The target is a DUF4054 domain-containing protein from Oscillospiraceae, possibly a single domain of it. Its binding site is mostly helical, with aromatic and aliphatic side chains lying among charged ones.

Target sequence: MSLKNVTDRFLMLSGLGESDLKRWTPLCRDSLEYIESRLKNKDNSNENVCRISSAAAALAYYSYCLTTGTSGNPKRFKAGDIEIEQDYTQLTESAKALWLCEKEKISDLLKEEGFYFGRIIT

Starting binder, a nanobody: QVQLQESGGGLVQPGGSLRLSCAASGSIFSFNFGGWYRQAPGKQREPVAISILGQFIFYAEPVKGRFTISRDNAQNKVYLQMNSLKPEDTAVYYCWLDDLFLDIESWGQGTQVTVSS

Folding the sequences together gives this model.
């Protein structure tokens, strides 16, 4: 799959610029590889590659939003605390919702999760 | 589904160390996100150390270089080694796991860490 498709979409989602790619391309790469390891087939149509890339970018973006929460402490003031913490929480919640939506859109391409959840514990 | 229980909290002097442990009742190998959050009195719960996809580890700036997260999937445990503890680290620490494919999120009940002379 094309890593460039994932990084382009990640920049669009995050609002970051090309100068930030050195720091964040490894996260995008690992997100793509993580999804690829769960695909039924190695070879995919252009339509499937687009869907896979969108899902990988969403996963990377959610991971990025989690790291934003570790970059500093939210400020806790009466009015400011509410607005700051809502933006912070809303971004992370929105990013997770996007991932879940994108994962559903590629569910037909993924291996069945039942084997990983119920039968591999040992 | 998965139940988490923290241990290893307590009272420690500034500059001391603690190792928090989080035991899971079920397998954690499928959980692609895991970590530790903390909540001081009157503050919102905040991330401390997050392991992403088993490969990326991010630390909050106040703890970077002092805290280390690790996982033992065979024993279903997540650890937080806390060195050079400061009074500002005083909080309830929570273990957190999330399986983004199954949309299963689990939190522990918390363990108190108090850093005070």
């Amino acid at each position: 799959m094309s890593l460039k498709n994932v990084t382009d979409r990640f920049l669009m989602l995050s609002g970051l610029g090309e100068s930030d790619l050195k720091r964040w391309t490894p996260l995008c790469r690992d997100s793509l590889e993580y999804i690829e390891s769960r695909l039924k087939n190695k070879d995919n149509s252009n339509e499937n590659v687009c869907r896979i890339s969108s899902a990988a970018a969403a996963l990377a973006y959610y991971s990025y939003c989690l790291t934003t929460g570790t970059s500093g402490n939210p400020k806790r003031f009466k009015a400011g605390d509410i607005e700051i913490e809502q933006d912070y929480t809303q971004l992370t919640e929105s990013a997770k919702a996007l991932w879940l939506c994108e994962k559903e859109k590629i569910s037909d391409l993924l291996k069945e999760e039942g084997f990983y959840f119920g039968r591999i514990i040992t | 589904q998965v139940q988490l229980q923290e241990s290893g909290g307590g009272l420690v002097q500034p500059g001391g160390s603690l190792r928090l442990s989080c035991a899971a009742s079920g397998s954690i190998f499928s959980f692609n996100f895991g970590g530790w959050y903390r909540q001081a009195p009157g503050k919102q719960r905040e991330p401390v150390a997050i392991s992403i996809l088993g490969q990326f580890i991010f630390y909050a700036e106040p703890v970077k270089g002092r805290f280390t997260i690790s996982r033992d999937n065979a024993q279903n445990k997540v650890y937080l080694q806390m060195n050079s503890l400061k009074p500002e680290d005083t909080a309830v620490y929570y273990c957190w796991l999330d399986d983004l494919f199954l949309d299963i999120e689990s939190w522990g009940q918390g363990t108190q860490v108090t850093v005070s002379s």

All structures and binding changes here are computed predictions, not observations. Numbering is sequential along each chain rather than by an antibody scheme, and residues are the binder's unless marked as the target's. Each trial mutates the parent, the best design so far.

## Trial 1

Problem: What does F101W/E105D do in CDR3?

Solution: It is predicted to be harmful. Trp101 keeps the contacts of Phe101, including target Tyr34, Arg38 and Trp99, and Asp105 gains a salt bridge to target Lys96. However, neighbouring Leu100 loses its backbone hydrogen bond to target Trp99, perhaps displaced by the larger ring.

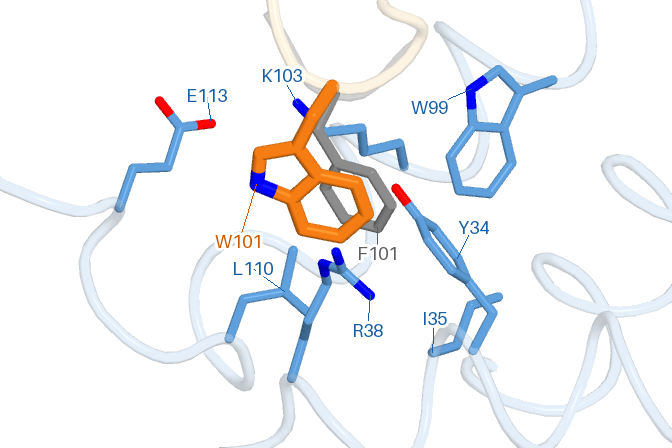
F101W near target Tyr34, Arg38 and Trp99, with the old side chain gray, the new one orange and target residues blue. The close-ups each come from a single predicted structure, whose polar contacts are dashed; some don't hold up in repeat predictions, and the text doesn't count them.

## Trial 2

Problem: How does CDR2 respond to L53F/F56H?

Solution: The result is a large predicted gain, and this becomes the parent. Leu53 touched target Ser31 and Tyr34; the broader Phe53 also reaches target Leu27, Asp30 and Leu59. His56 stays against target Pro26 and Leu27 while hydrogen-bonding to target Asp30, which phenylalanine cannot do. Framework Tyr37 also gains a hydrogen bond to target Tyr88. Either mutation may contribute.

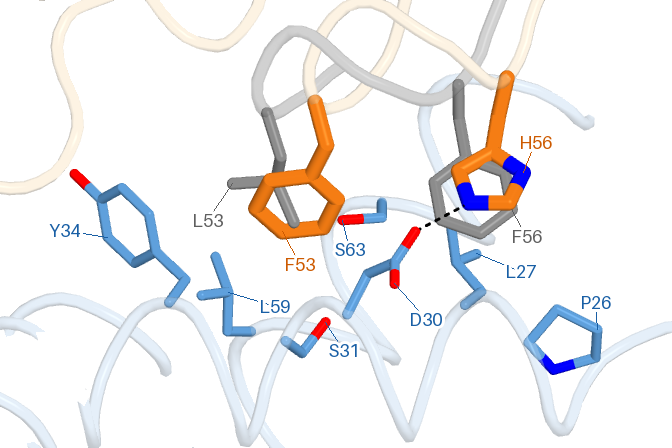
L53F/F56H with target Pro26, Leu27, Asp30 and Tyr34.

## Trial 3

Problem: What follows from H56I/W96F/L102Y, spanning CDR2 and CDR3?

Solution: The design is far inferior by the score. No reliable pose emerges, so its contacts cannot explain why. In the parent, His56 bonds to target Asp30, Trp96 meets target Leu66, and Leu102 meets target Glu113 and Tyr116. Isoleucine cannot make that bond, which is one possible cost.

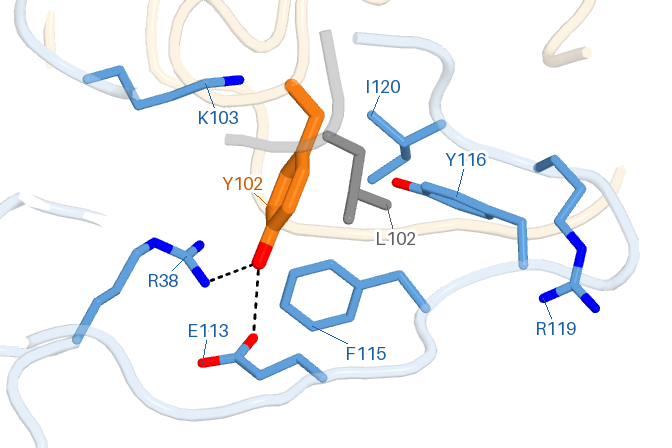
L102Y with target Glu113, Phe115 and Tyr116.

## Trial 4

Problem: What is the effect of N32G/D99T, in CDR1 and CDR3?

Solution: This is a predicted loss. Asn32 rested against target Tyr34, which glycine hardly reaches. Asp99 only grazed that ring, and Thr99 has no stable partner. Tyr37 and Pro47 also leave target Tyr88, so the cost may extend beyond the mutated positions.

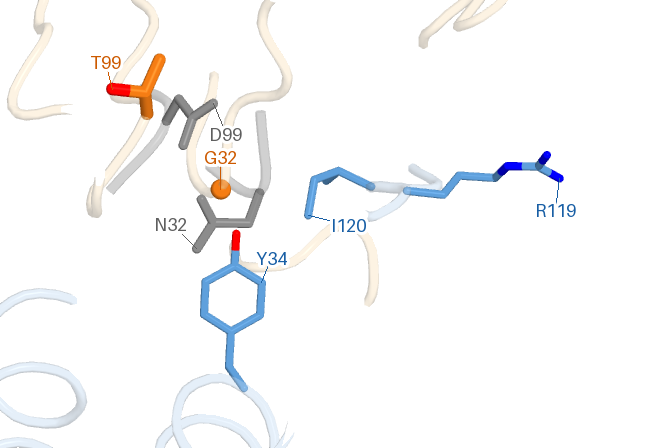
N32G/D99T beside target Tyr34.

## Trial 5

Problem: What happens when F33L/F53M/F58M makes three aromatic residues aliphatic?

Solution: A large predicted loss follows. Residue 33 in CDR1 gives up target Ser63, while in CDR2 residue 53 gives up target Leu27 and residue 58 target Thr70. The replacements remain hydrophobic but probably cover these helices less well than flat rings.

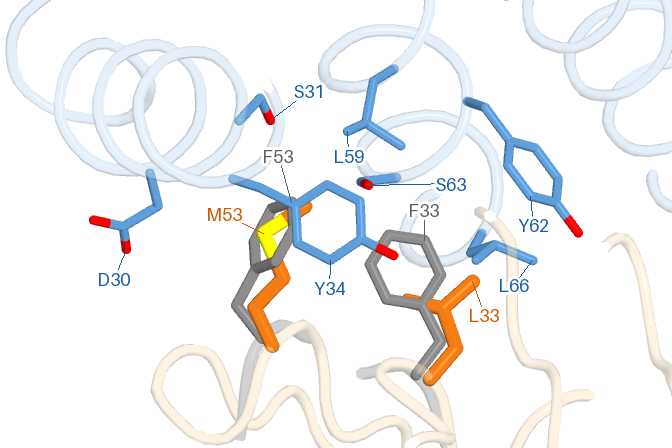
F33L/F53M with target Tyr34, Leu59, Tyr62 and Leu66.

## Trial 6

Problem: How does F53V/D99M fare?

Solution: It is predicted to be very harmful. Short Val53 no longer reaches target Leu27 or Leu59, and Met99, replacing a marginal aspartate, finds no lasting contact. The pose shifts, separating Phe58 from target Trp24. This suggests that the ring at 53 helps seat CDR2.

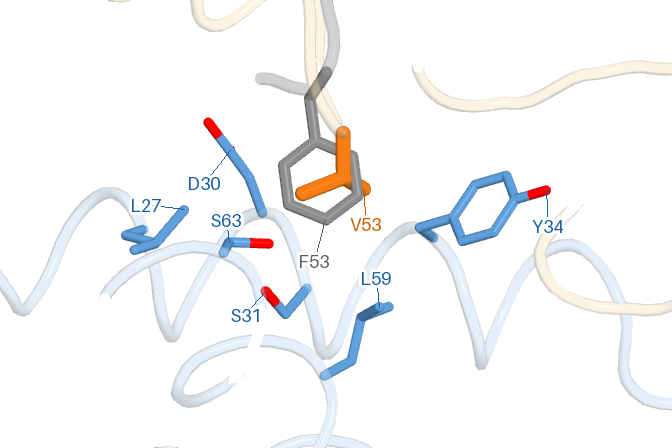
F53V with target Leu27, Tyr34 and Leu59.

## Trial 7

Problem: What comes of F29A/Q55R/F101M, with one mutation in each CDR?

Solution: The design is superior by the score and becomes the parent. Gln55 only brushed target Asp30, whereas the long, positive Arg55 forms salt bridges with target Asp30 and Glu33. Flexible Met101 keeps the backbone hydrogen bonds to target Tyr34 and Lys103, trading side-chain contact with target Leu110 for Lys103. Residue 29 has no steady contact either way. Charge pairing is a plausible cause, but it is not isolated.

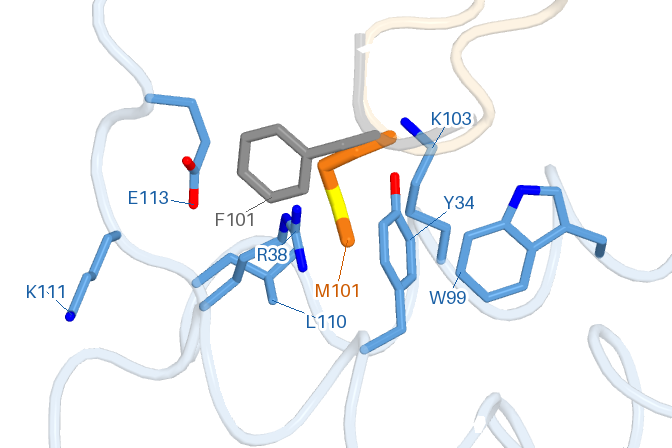
F101M with target Tyr34, Arg38, Lys103 and Leu110.

## Trial 8

Problem: What does N32L/I52R/L100F do to the interface?

Solution: It brings a large predicted loss. Leu32 still touches target Tyr34, but Arg52 exchanges target Ser63 for Thr67, bringing a charge with no salt-bridge partner. Leu100 lay among target Leu59, Tyr62 and Trp99; Phe100 touches only the tryptophan and loses the backbone hydrogen bond to it. The larger side chains at 52 and 100 may fit poorly.

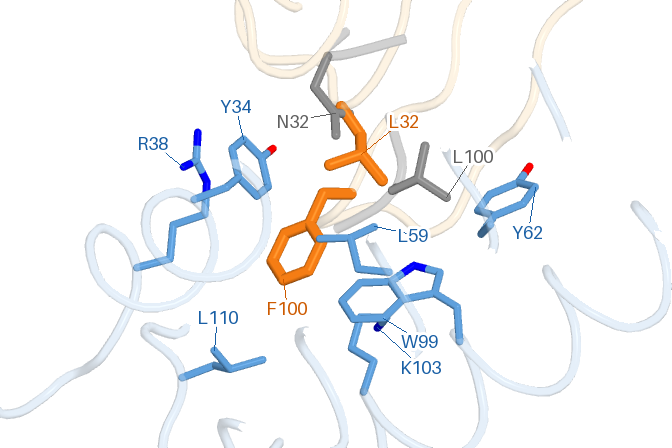
N32L/L100F with target Tyr34, Leu59, Tyr62 and Trp99.

## Trial 9

Problem: How does the more polar N32R/I50D/L102N compare?

Solution: By the score, it is far inferior. Arg32 maintains contact with target Tyr34, and Asp50 hydrogen-bonds to target Thr70, which Ile50 only skimmed. Asn102 nearly loses target Glu113, and Ile52 leaves target Ser63. The new bond may not repay the cost of shielding a charge from water.

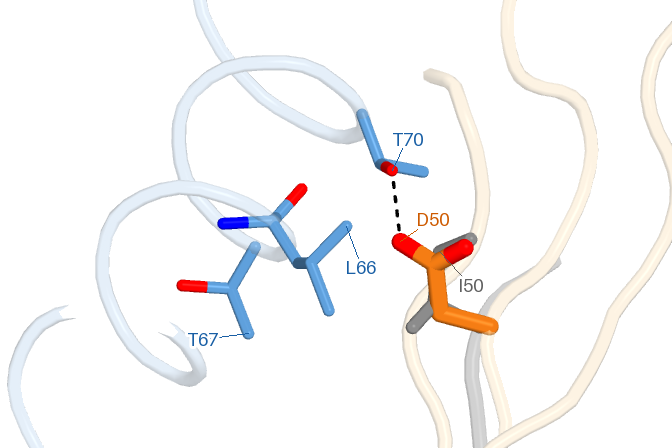
I50D with target Leu66, Thr67 and Thr70.

## Trial 10

Problem: What results from Y59L/L102Y/E105R?

Solution: The mutations are predicted to be very harmful together. Glu105 formed a salt bridge with target Lys96, and Arg105 puts a positive charge there instead. Repulsion probably outweighs the new hydrogen bonds from Arg105 to target Tyr62 and from Tyr102 to target Glu113. Residue 59 loses only a faint contact with target Thr70.

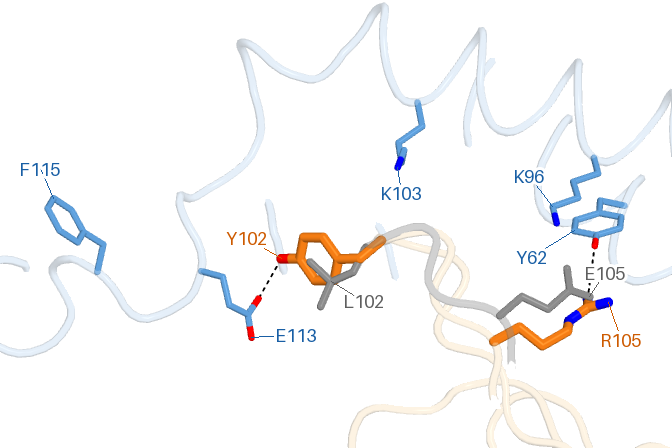
L102Y/E105R with target Tyr62, Lys96 and Glu113.

## Trial 11

Problem: What difference does F33I/R55I/F58Y make?

Solution: It is predicted to be harmless, with no clear gain, so the parent stays. Ile33 retains only target Leu66, and Ile55 forfeits the arginine's salt bridges. Tyr58 keeps a ring against target Trp24 and Thr67, and Asn32 gains a hydrogen bond to target Tyr34. Unless these changes compensate, neither Phe33 nor Arg55 appears essential.

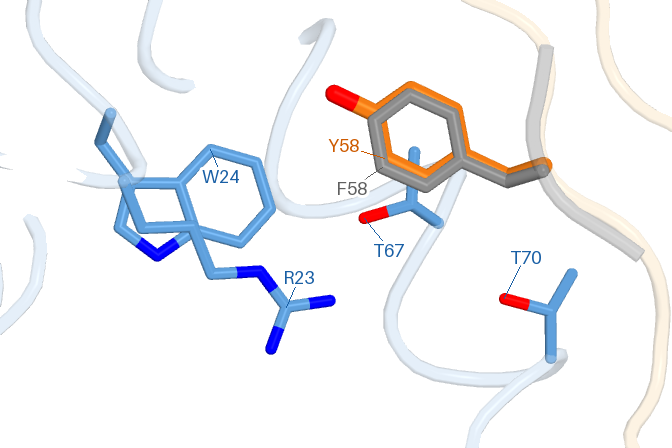
F58Y with target Trp24, Thr67 and Thr70.

## Trial 12

Problem: What does the all-aromatic substitution F33H/H56Y/M101W yield?

Solution: The design is about level by the score and is not kept. His33 hydrogen-bonds to target Ser63 but leaves target Tyr62. Tyr56 preserves the bond to target Asp30 and adds one to the backbone of target Pro26. Trp101 reaches further, bonding to target Glu113, while Leu100 loses side-chain contact with target Trp99. These exchanges may cancel.

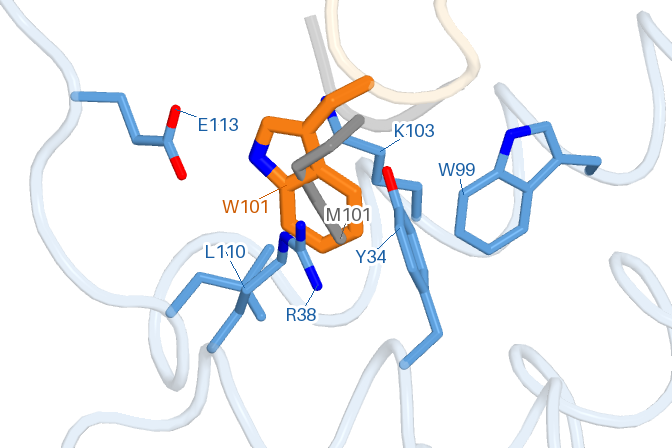
M101W with target Tyr34, Trp99 and Glu113.

## Trial 13

Problem: What do the added acids of N32D/I104E do?

Solution: The pair is predicted to be harmless but no improvement, leaving the parent unchanged. Asp32 lies against target Tyr34 as the similarly shaped asparagine did. Residue 104 in CDR3 has no stable target contact before or after, and neither acid forms a salt bridge.

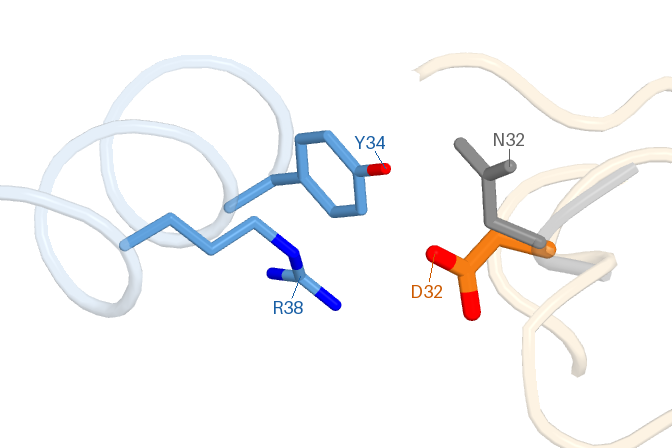
N32D near target Tyr34 and Arg38.

## Trial 14

Problem: How does I50V/I52Y affect CDR2?

Solution: The predicted loss is large. Residue 50 stays marginal, but Tyr52 trades target Ser63 for Thr67, as Arg52 did. Phe33 leaves target Tyr62, and the framework contacts with target Tyr88 weaken. Position 52 may lack room for anything much larger than isoleucine.

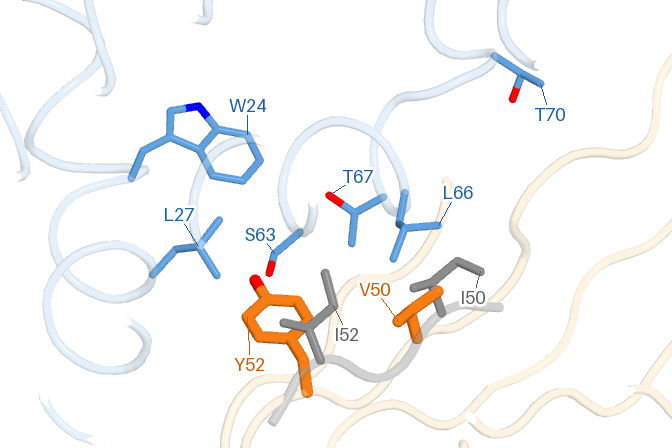
I50V/I52Y with target Leu27, Ser63 and Thr67.

## Trial 15

Problem: What happens with N32D/D98E/I104E?

Solution: The combination is predicted to be helpful and becomes the parent. Glu98 in CDR3 retains the aspartate's salt bridge to target Lys96, while its longer side chain also lies against target Tyr62 and hydrogen-bonds to it. Asp32 now bonds to target Tyr34, and the Leu100 backbone switches from target Trp99 to Lys103. Since N32D/I104E alone was neutral, D98E makes the difference in this background.

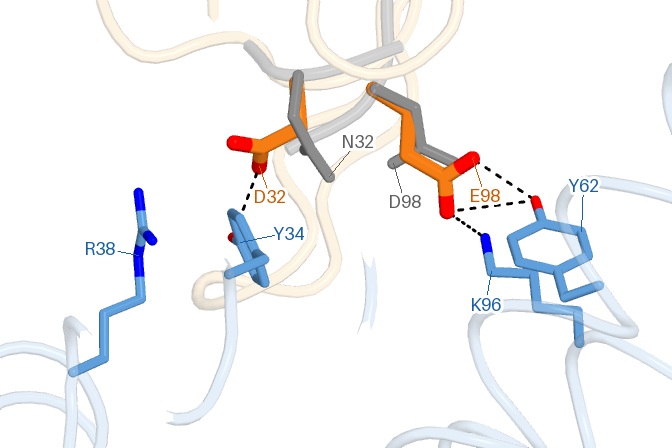
N32D/D98E with target Tyr34, Tyr62 and Lys96.

## Trial 16

Problem: What is the outcome of F58L/E98N?

Solution: This design is far inferior by the score. Leu58 keeps target Thr67 but loses the contact that phenylalanine made with target Trp24. Neutral Asn98 still hydrogen-bonds to target Tyr62 but cannot form the salt bridge to target Lys96. Either loss could matter.

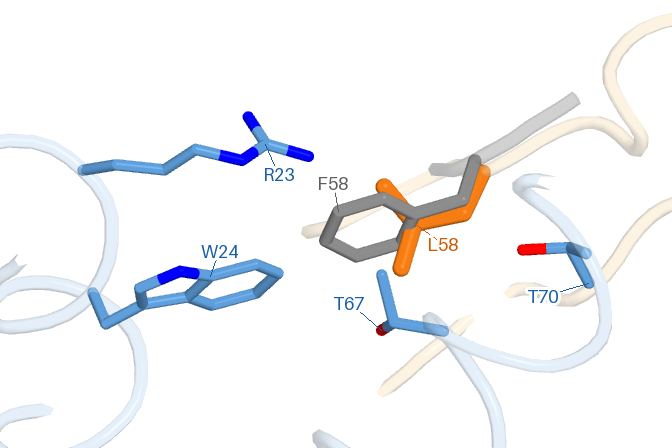
F58L with target Trp24 and Thr67.

## Trial 17

Problem: How does H56Y/M101I perform?

Solution: It gives a large predicted loss. Tyr56 retains the histidine's contacts and adds a bond to the backbone of target Pro26. Ile101 gains target Glu113 but loses side-chain contact with target Trp99 and Lys103, and the framework leaves target Tyr88. Tyr56 was tolerated in trial 12, so suspicion falls on the branched isoleucine, although the backgrounds differ.

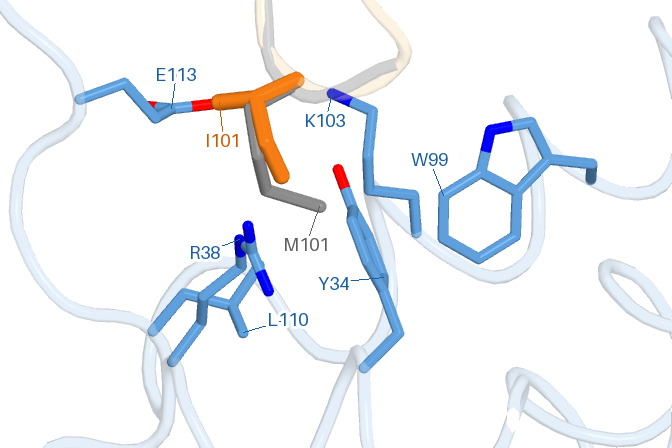
M101I with target Trp99, Lys103 and Glu113.

## Trial 18

Problem: What does F53L/D103Y change?

Solution: Its predicted effect is harmful. Leu53 drops target Ser31 and Leu59. Tyr103 in CDR3 gains contact with target Lys103 and a hydrogen bond to target Glu104, but gives up the aspartate's salt bridge to target Lys96. The new contacts apparently do not compensate.

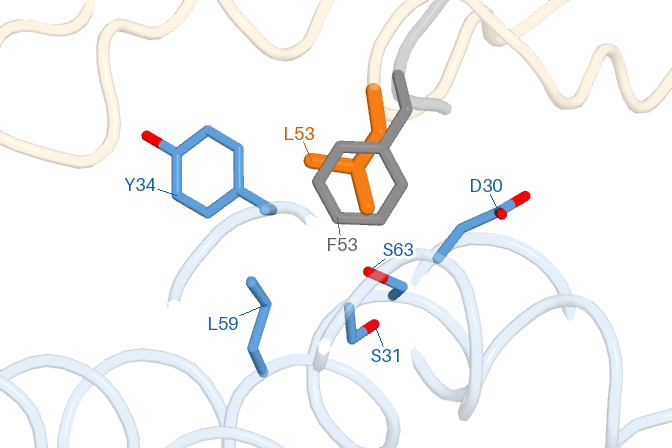
F53L with target Ser31, Tyr34 and Leu59.

## The best design

The design from trial 15 is best overall. It carries F29A/N32D/L53F/Q55R/F56H/D98E/F101M/I104E, has a confidently predicted interface, and is far superior to the start by the score.

Final sequence: QVQLQESGGGLVQPGGSLRLSCAASGSIASFDFGGWYRQAPGKQREPVAISIFGRHIFYAEPVKGRFTISRDNAQNKVYLQMNSLKPEDTAVYYCWLEDLMLDEESWGQGTQVTVSS

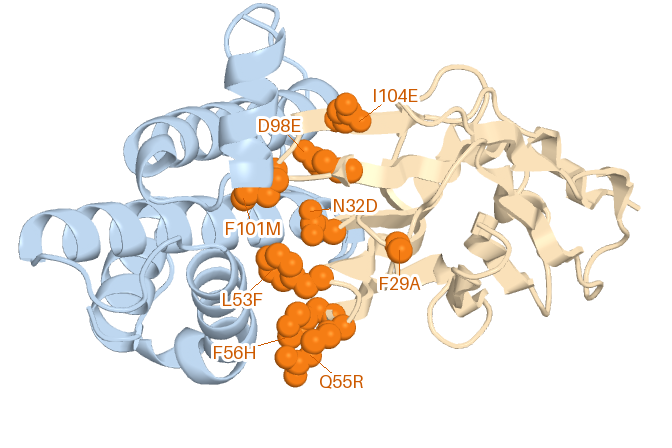
The final complex, with the target pale blue, the binder pale orange and side chains that differ from the start as orange spheres.

## What this target wants

Most mutations were tried in groups, so these preferences are inferences. In CDR2, the predictions favor Phe53 across target Ser31, Tyr34 and Leu59, an aromatic residue at 58 against target Trp24, and compact Ile52. Position 56 suits a ring that can hydrogen-bond to target Asp30. Arg55 pairs with the same acid but seems replaceable, as does Phe33 in CDR1.

In CDR3, they favor acids at 98, 103 and 105 around target Lys96, especially Glu98, which also engages target Tyr62. Leu100 and Met101 supply hydrophobic contact near target Tyr34 and Trp99, with backbone bonds to target Lys103. Framework contact with target Tyr88 also accompanies each predicted gain.

The predictions argue against aliphatic replacements at 53 or 58, bulky residues at 52 or 100, aspartate at 50, isoleucine at 101, and removing or reversing the negative charges that face target Lys96.